# Fitting a helical minibinder to a ubiquinone-binding protein

How does a binder cover an oily patch while satisfying the charges and backbone groups around it? That is the problem posed by this site on a ubiquinone-binding protein from Legionellales. Nothing here has been assayed: structures and effects on binding are all model predictions.

Target: MPRIYKELTVSYTPTQMYELVNDIEHYPHFLPWCVSSRVIDRTPNSVSASLSFAKGGMQKSFSTKNLLVPPNTIEMTLLEGPFKHLRGIWSFHDISTGECRVVLDLEFEFANRILSTMFGPIFQTIAQAMVGSFCDHAKKVYA

Starting binder, 84 residues: DEDDEDEEDEEEEEAAEFAKEFMERFFKLMDELREKGNPEILPALARIGNNLFDLLEKADPDDQMEILQKALEQLQELVKQANQ

In silico complex, binder last:
Amino acid sequence: MPRIYKELTVSYTPTQMYELVNDIEHYPHFLPWCVSSRVIDRTPNSVSASLSFAKGGMQKSFSTKNLLVPPNTIEMTLLEGPFKHLRGIWSFHDISTGECRVVLDLEFEFANRILSTMFGPIFQTIAQAMVGSFCDHAKKVYA
Amino acid sequence: DEDDEDEEDEEEEEAAEFAKEFMERFFKLMDELREKGNPEILPALARIGNNLFDLLEKADPDDQMEILQKALEQLQELVKQANQ
Repeated sequence: MPRIYKELTVSYTPTQMYELVNDIEHYPHFLPWCVSSRVIDRTPNSVSASLSFAKGGMQKSFSTKNLLVPPNTIEMTLLEGPFKHLRGIWSFHDISTGECRVVLDLEFEFANRILSTMFGPIFQTIAQAMVGSFCDHAKKVYA
Repeated sequence: DEDDEDEEDEEEEEAAEFAKEFMERFFKLMDELREKGNPEILPALARIGNNLFDLLEKADPDDQMEILQKALEQLQELVKQANQ
């Protein structure tokens, strides 16, 4: 089962990084792979959202239900998409005053071997770059 | 009784190998067309890929190879048109 584990330490608080990652409707403005995003439903403790990612003009959508534990955790599980299984956890750990360790731990399995062969490299590239993309965006938002 | 899992595994593995080659050719063609600057061809190429994805997501394993072969024919026809 493919697994992506990425972490970076940044000079921003857990609340700051949590709010960037939870601002799903803003994703198309700074994630080049994300062509659209839509919040399906939102409660105080959860958000369900659909994302469309693209490479080379080809695009595919998936949706997740995200369980929220502000400011430290966003847990994503699959609602719909070309996956048999998808589960991700964003974690924001306080290290010292004004510093945060941002962690993405993502596990996924495509619905069949054909989809894994066709989409696997694309999705893995996107997921590997995800933490860095949010950290770069934080420099612009919280300059 | 023969194990249906073994037959399905071989057919899906054969289709997966074909799909890998298709995707390599697909992205090589995309890169070449971007260099040549023919914007009309890129949307047609993207449609072939997106239609293939939709079909394979819903397809029975027995149909996967035929779907891939038809997509390759579409890709080859697009290449002929691009060279005219």

The target's M58, I114, L115, M118 and F119 supply the oily surface, bordered by positively charged K60 and R113 and a loop at G56 and G57. Each mutant is compared with the reference, the best design so far.

## Helix 2 and the target's methionines

If L52I/L56P were the only difference from the starting binder, would binding remain the same? Yes, it is predicted to stay about level. The pose shifts: I52 rests on target M58, whereas L52 met M118, and P56 gives up the leucine's hold on target I114 and M118. New contacts along helix 1 may compensate. The reference stays.

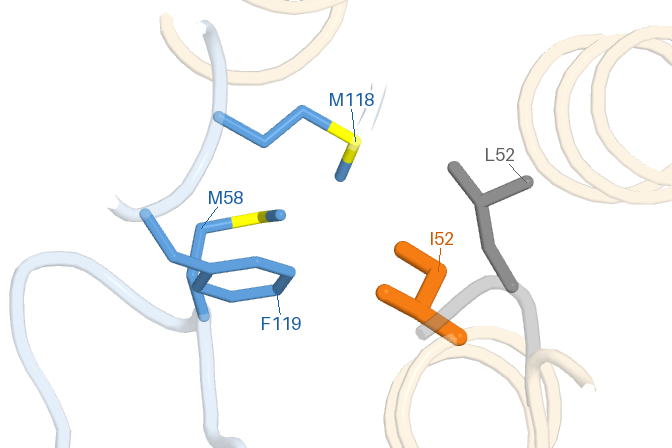
L52I near target M58, M118 and F119, with the old binder laid onto the new pose; in close-ups, old side chains are gray, new ones orange and target residues blue. Throughout, dashed lines are the polar contacts of just the one model drawn; only those that persist from model to model count as bonds in the text.

Gain, loss or no change from A46D/F53W? A predicted loss, with no reliable pose to inspect. In the reference, A46 sits against target G57, and F53 against M58, M118 and F119. A charge beside the loop or an oversized ring in the patch could each be responsible.

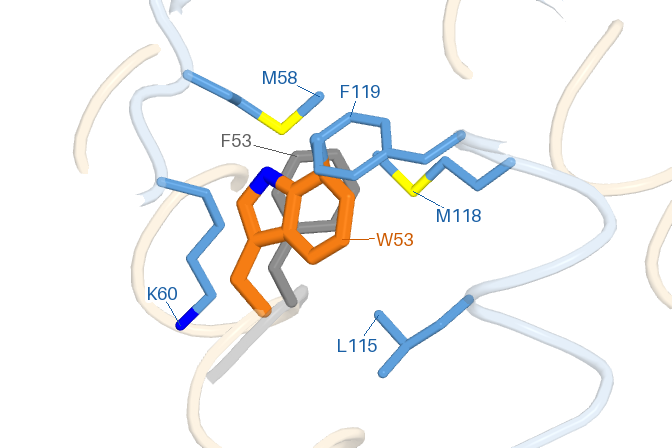
F53W with target M58, K60, M118 and F119.

Does F26Y/F53L reduce binding? No, it is predicted to increase it. On helix 1, Y26 still touches target M58 and adds a hydrogen bond to the backbone of G56. L53 retains the phenylalanine's partners and also reaches target K60. Either the new hydroxyl or the leucine's more adaptable shape may help. Both edits enter the reference.

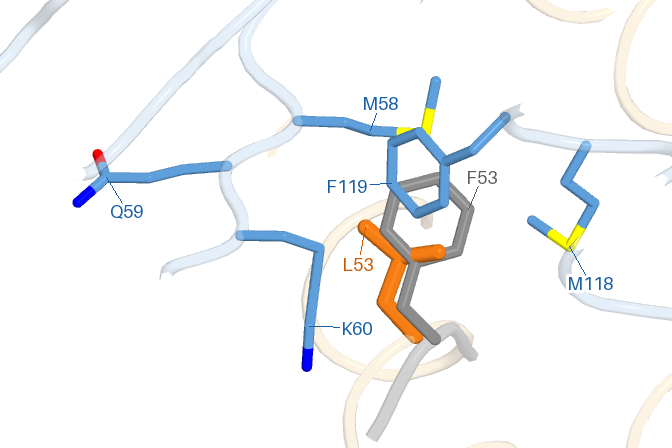
F53L among target M58, K60, M118 and F119.

Does K20S/L53Q hurt or help? It hurts predicted binding. Position 20 only grazes target T117 either way. Q53 finds a hydrogen bond to the backbone of target Q59 but leaves M58 and M118, suggesting that a polar bond is poor payment for uncovering the methionines.

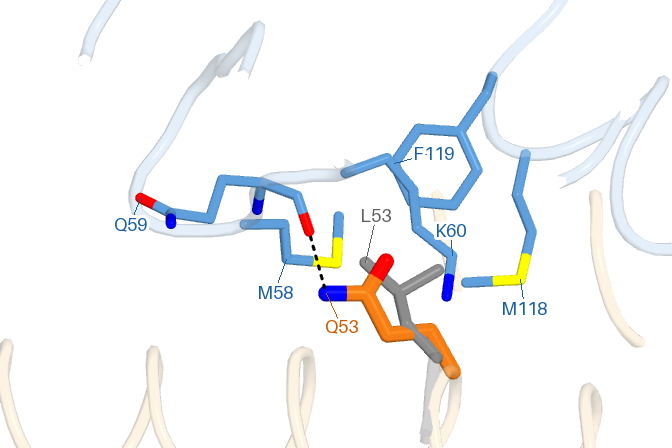
L53Q with target M58, Q59, K60 and M118.

## Helix 1 beside the target's helix

Does A16P/K20R make this a better binder? No, it is predicted to be about the same. P16 trades alanine's contact with target R113 for I114, while R20 settles against T117, which the lysine scarcely reached. These gains might offset proline's usual cost to a helix. Neither edit is kept.

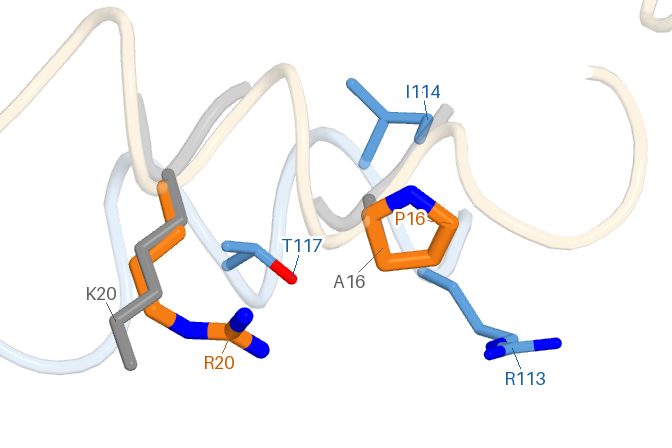
A16P and K20R beside target R113, I114 and T117.

Were the binder to carry A19N/Y26L, how would it fare? Likely far worse than the reference, and no dependable pose emerges. Asparagine puts a polar group where A19 lies against target T117 and M118, and leucine lacks the hydroxyl for bonding to the backbone of target G56. We cannot tell which matters more.

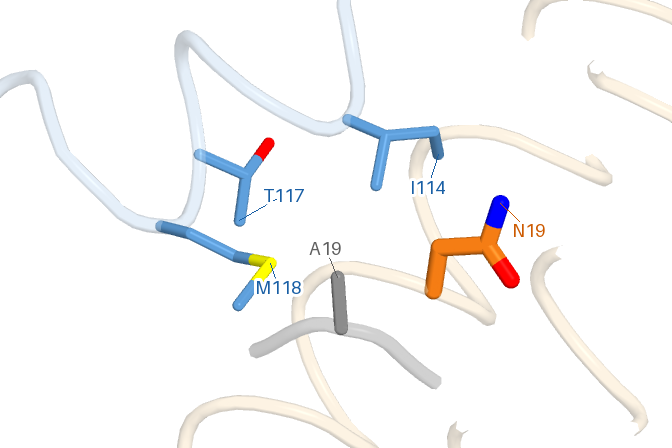
A19N near target I114, T117 and M118, with the mutant laid onto the earlier design's pose.

With A16N/A19W as the only difference, would binding remain the same? No, it is expected to decrease. N16 loosens the contact with target R113. W19 adds I114 to the alanine's partners, but binder L52 and L53 lose target M118, and A46 loses G57. The large ring may be propping helix 2 away from the surface.

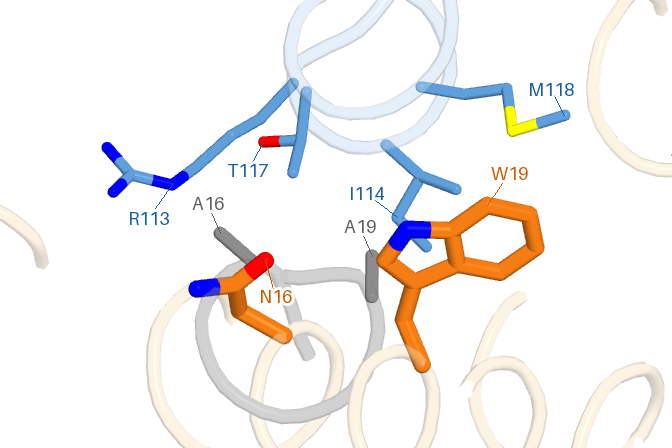
A19W and A16N against target R113, I114, T117 and M118.

Is E12A/A19K a gain, a loss or no change? A large predicted loss, without a trustworthy pose. The edits remove a glutamate lying against target R113 and put a long, positive side chain where alanine met T117 and M118. Either could plausibly upset this oily, positively edged surface.

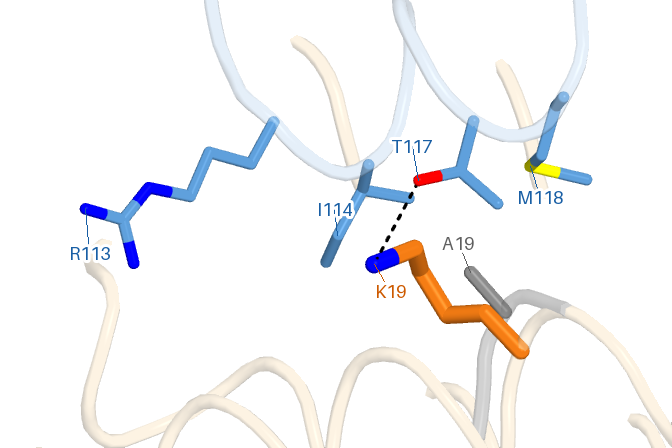
A19K near target R113, I114, T117 and M118.

## The rim and the center of the patch

Does E13D/L56F reduce binding? Yes, in the prediction it does. The shorter D13 preserves the salt bridge to target R113, although binder A16 slips off that arginine. F56 retains target I114 and M118, and its backbone hydrogen-bonds to N112. These contacts do not readily explain the decline.

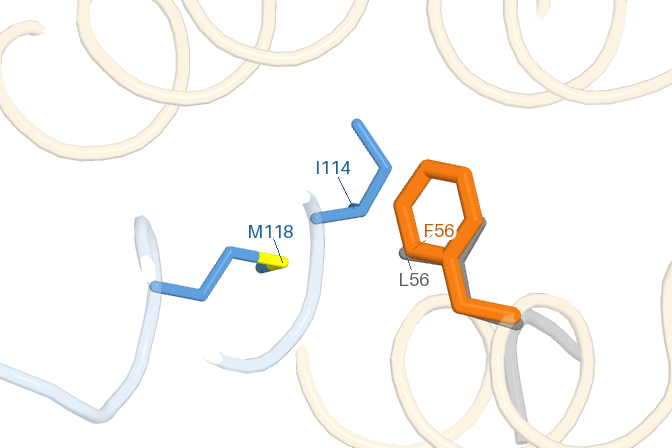
L56F against target I114 and M118.

Does D9F/L56H help or hurt? It is predicted to hurt. D9 only brushed target R113, and F9 finds no lasting partner. H56 keeps target I114 and makes a backbone hydrogen bond to N112, but both it and binder A19 lose M118. A polar ring may suit this oily spot less well than leucine.

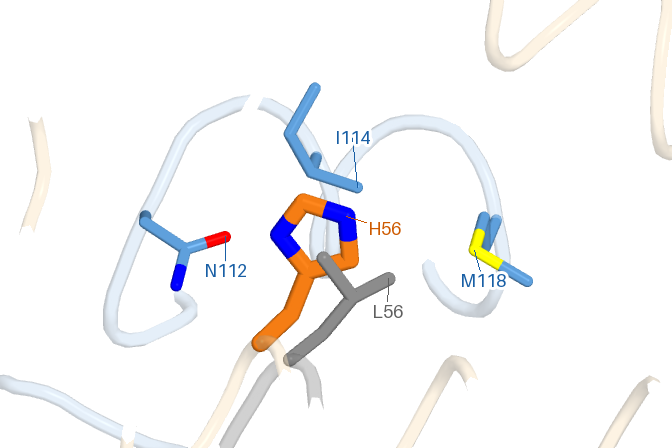
L56H with target N112, I114 and M118.

Does M23F/M30I improve the binder? No, it is predicted to make a worse one. Both helix 1 positions keep their target partners, M58 and M118 for F23, and G56 for I30. Yet binder A19, L52 and L53 all lose target M118 as F27 gains it. Perhaps the rigid ring displaces neighbors that a flexible methionine accommodates.

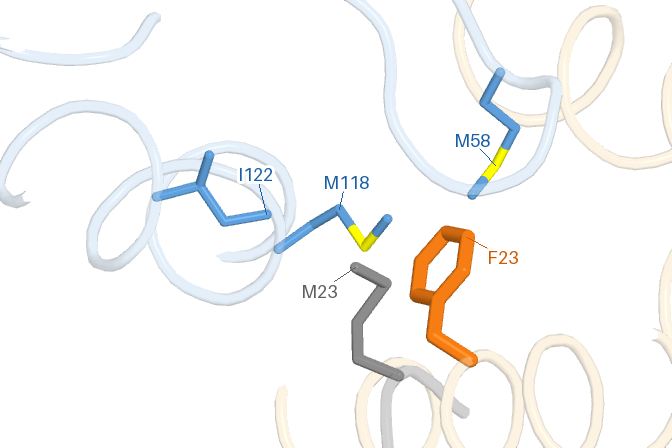
M23F among target M58, M118 and I122.

How would a binder carrying E13R/N50D fare? Likely worse than the reference. R13 replaces a salt bridge to target R113 with two positive charges close together. On helix 2, N50 hydrogen-bonds to the backbone of target G57 and Q59, whereas D50 keeps only Q59, consistent with losing the amide's donor group. Both changes could contribute.

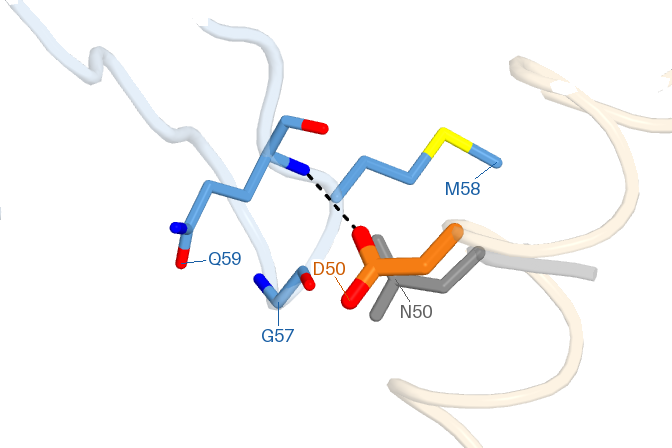
N50D beside target G57, M58 and Q59.

## The helices around target I114

If only A19L/L68M were changed, would binding hold steady? No, it is predicted to fall sharply. L19 touches target I114 as well as T117 and M118, while M68, on helix 3, loses the leucine's contact with I114. Crowding at 19 or that lost support may matter, but the contacts hardly account for so large a drop.

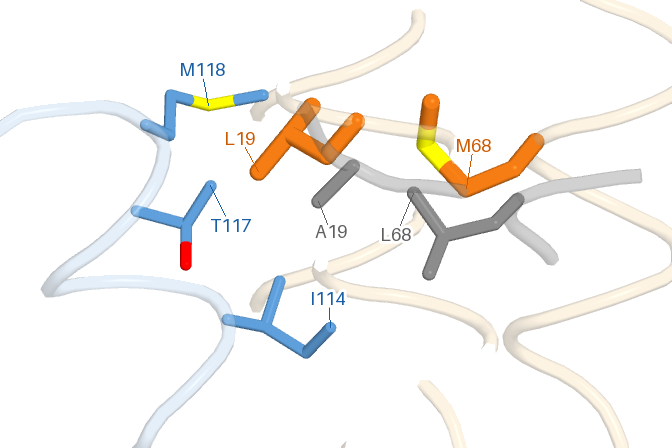
A19L and L68M with target I114, T117 and M118.

Gain, loss or no change from A16E/Q64F? A predicted gain. E16 still lies against target R113 and now forms a salt bridge with it. On helix 3, F64 keeps the glutamine's contact with target I114 and extends to N112. Charge pairing and added nonpolar cover are both plausible benefits, and both edits join the reference.

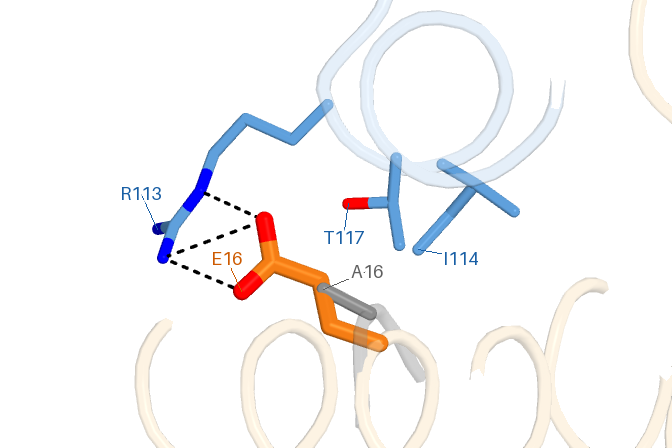
A16E beside target R113, I114 and T117.

Does E12S/L53R reduce binding? Yes, the predicted reduction is large. S12 only skims target R113, where the glutamate made firm contact. R53 behaves much like Q53, bonding to the backbone of target Q59 while abandoning M58 and M118. It also brings a positive charge near target K60, which probably adds to the cost.

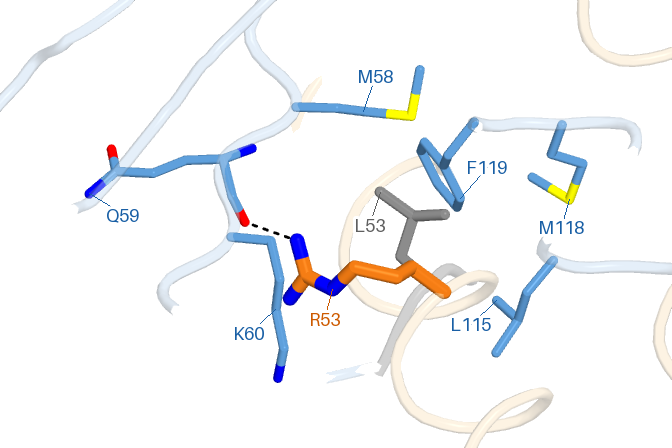
L53R among target M58, Q59, K60 and M118.

Does G49V/L56V hurt or help? It helps predicted binding. On helix 2, V49 rests against target M58, which the glycine hardly reached, so it may fill a gap. The shorter V56 releases target M118 but keeps I114, L115 and the backbone hydrogen bond to N112 that L56 makes in this reference. Both edits are carried forward.

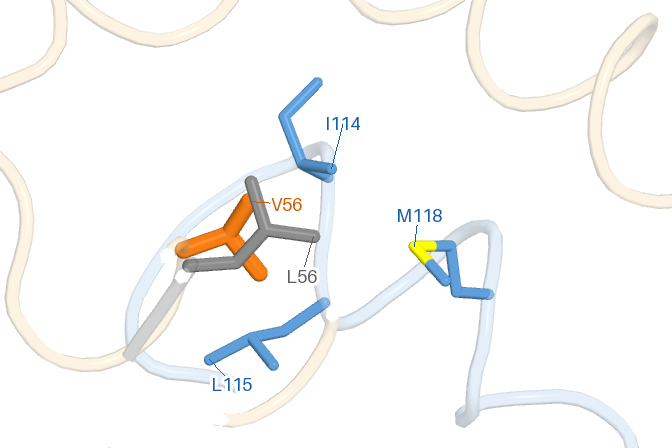
L56V with target I114, L115 and M118.

## The whole interface

The best design carries A16E/F26Y/G49V/F53L/L56V/Q64F. It is predicted to bind far better than the starting binder, and its interface is modelled with confidence.

Final binder: DEDDEDEEDEEEEEAEEFAKEFMERYFKLMDELREKGNPEILPALARIVNNLLDLVEKADPDDFMEILQKALEQLQELVKQANQ

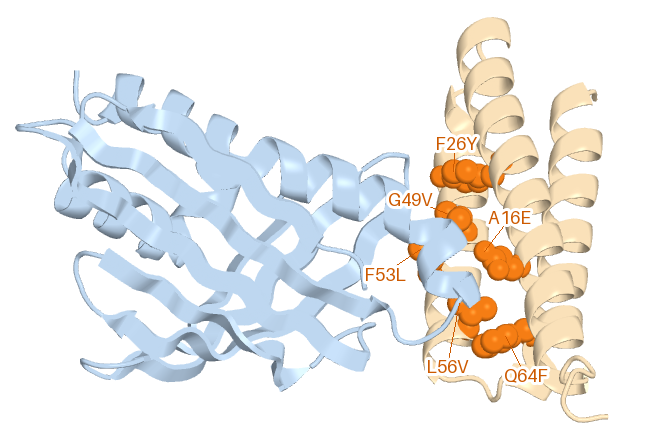
The final complex, with the target pale blue, the binder pale orange and side chains that differ from the start as orange spheres.

So what does this target want? Because the edits come in pairs, individual preferences remain inferences. The predictions favor moderately sized nonpolar side chains at the center: binder M23, V49, L52 and L53 over target M58 and M118, with F27 alongside. Around target I114 they favor a small A19, an aliphatic V56, and F64 and L68 from helix 3.

At the rim they favor acids facing positive charges, with binder E16 at target R113 and binder D54 and E57 at target K60. Binder Y26 and N50 supply hydrogen bonds to the target backbone at G56, G57 and Q59.

The predictions argue against enlarging binder position 19, placing rings at 23 or 56, putting tryptophan or a polar side chain at 53, and bringing positive charge close to target R113 or K60.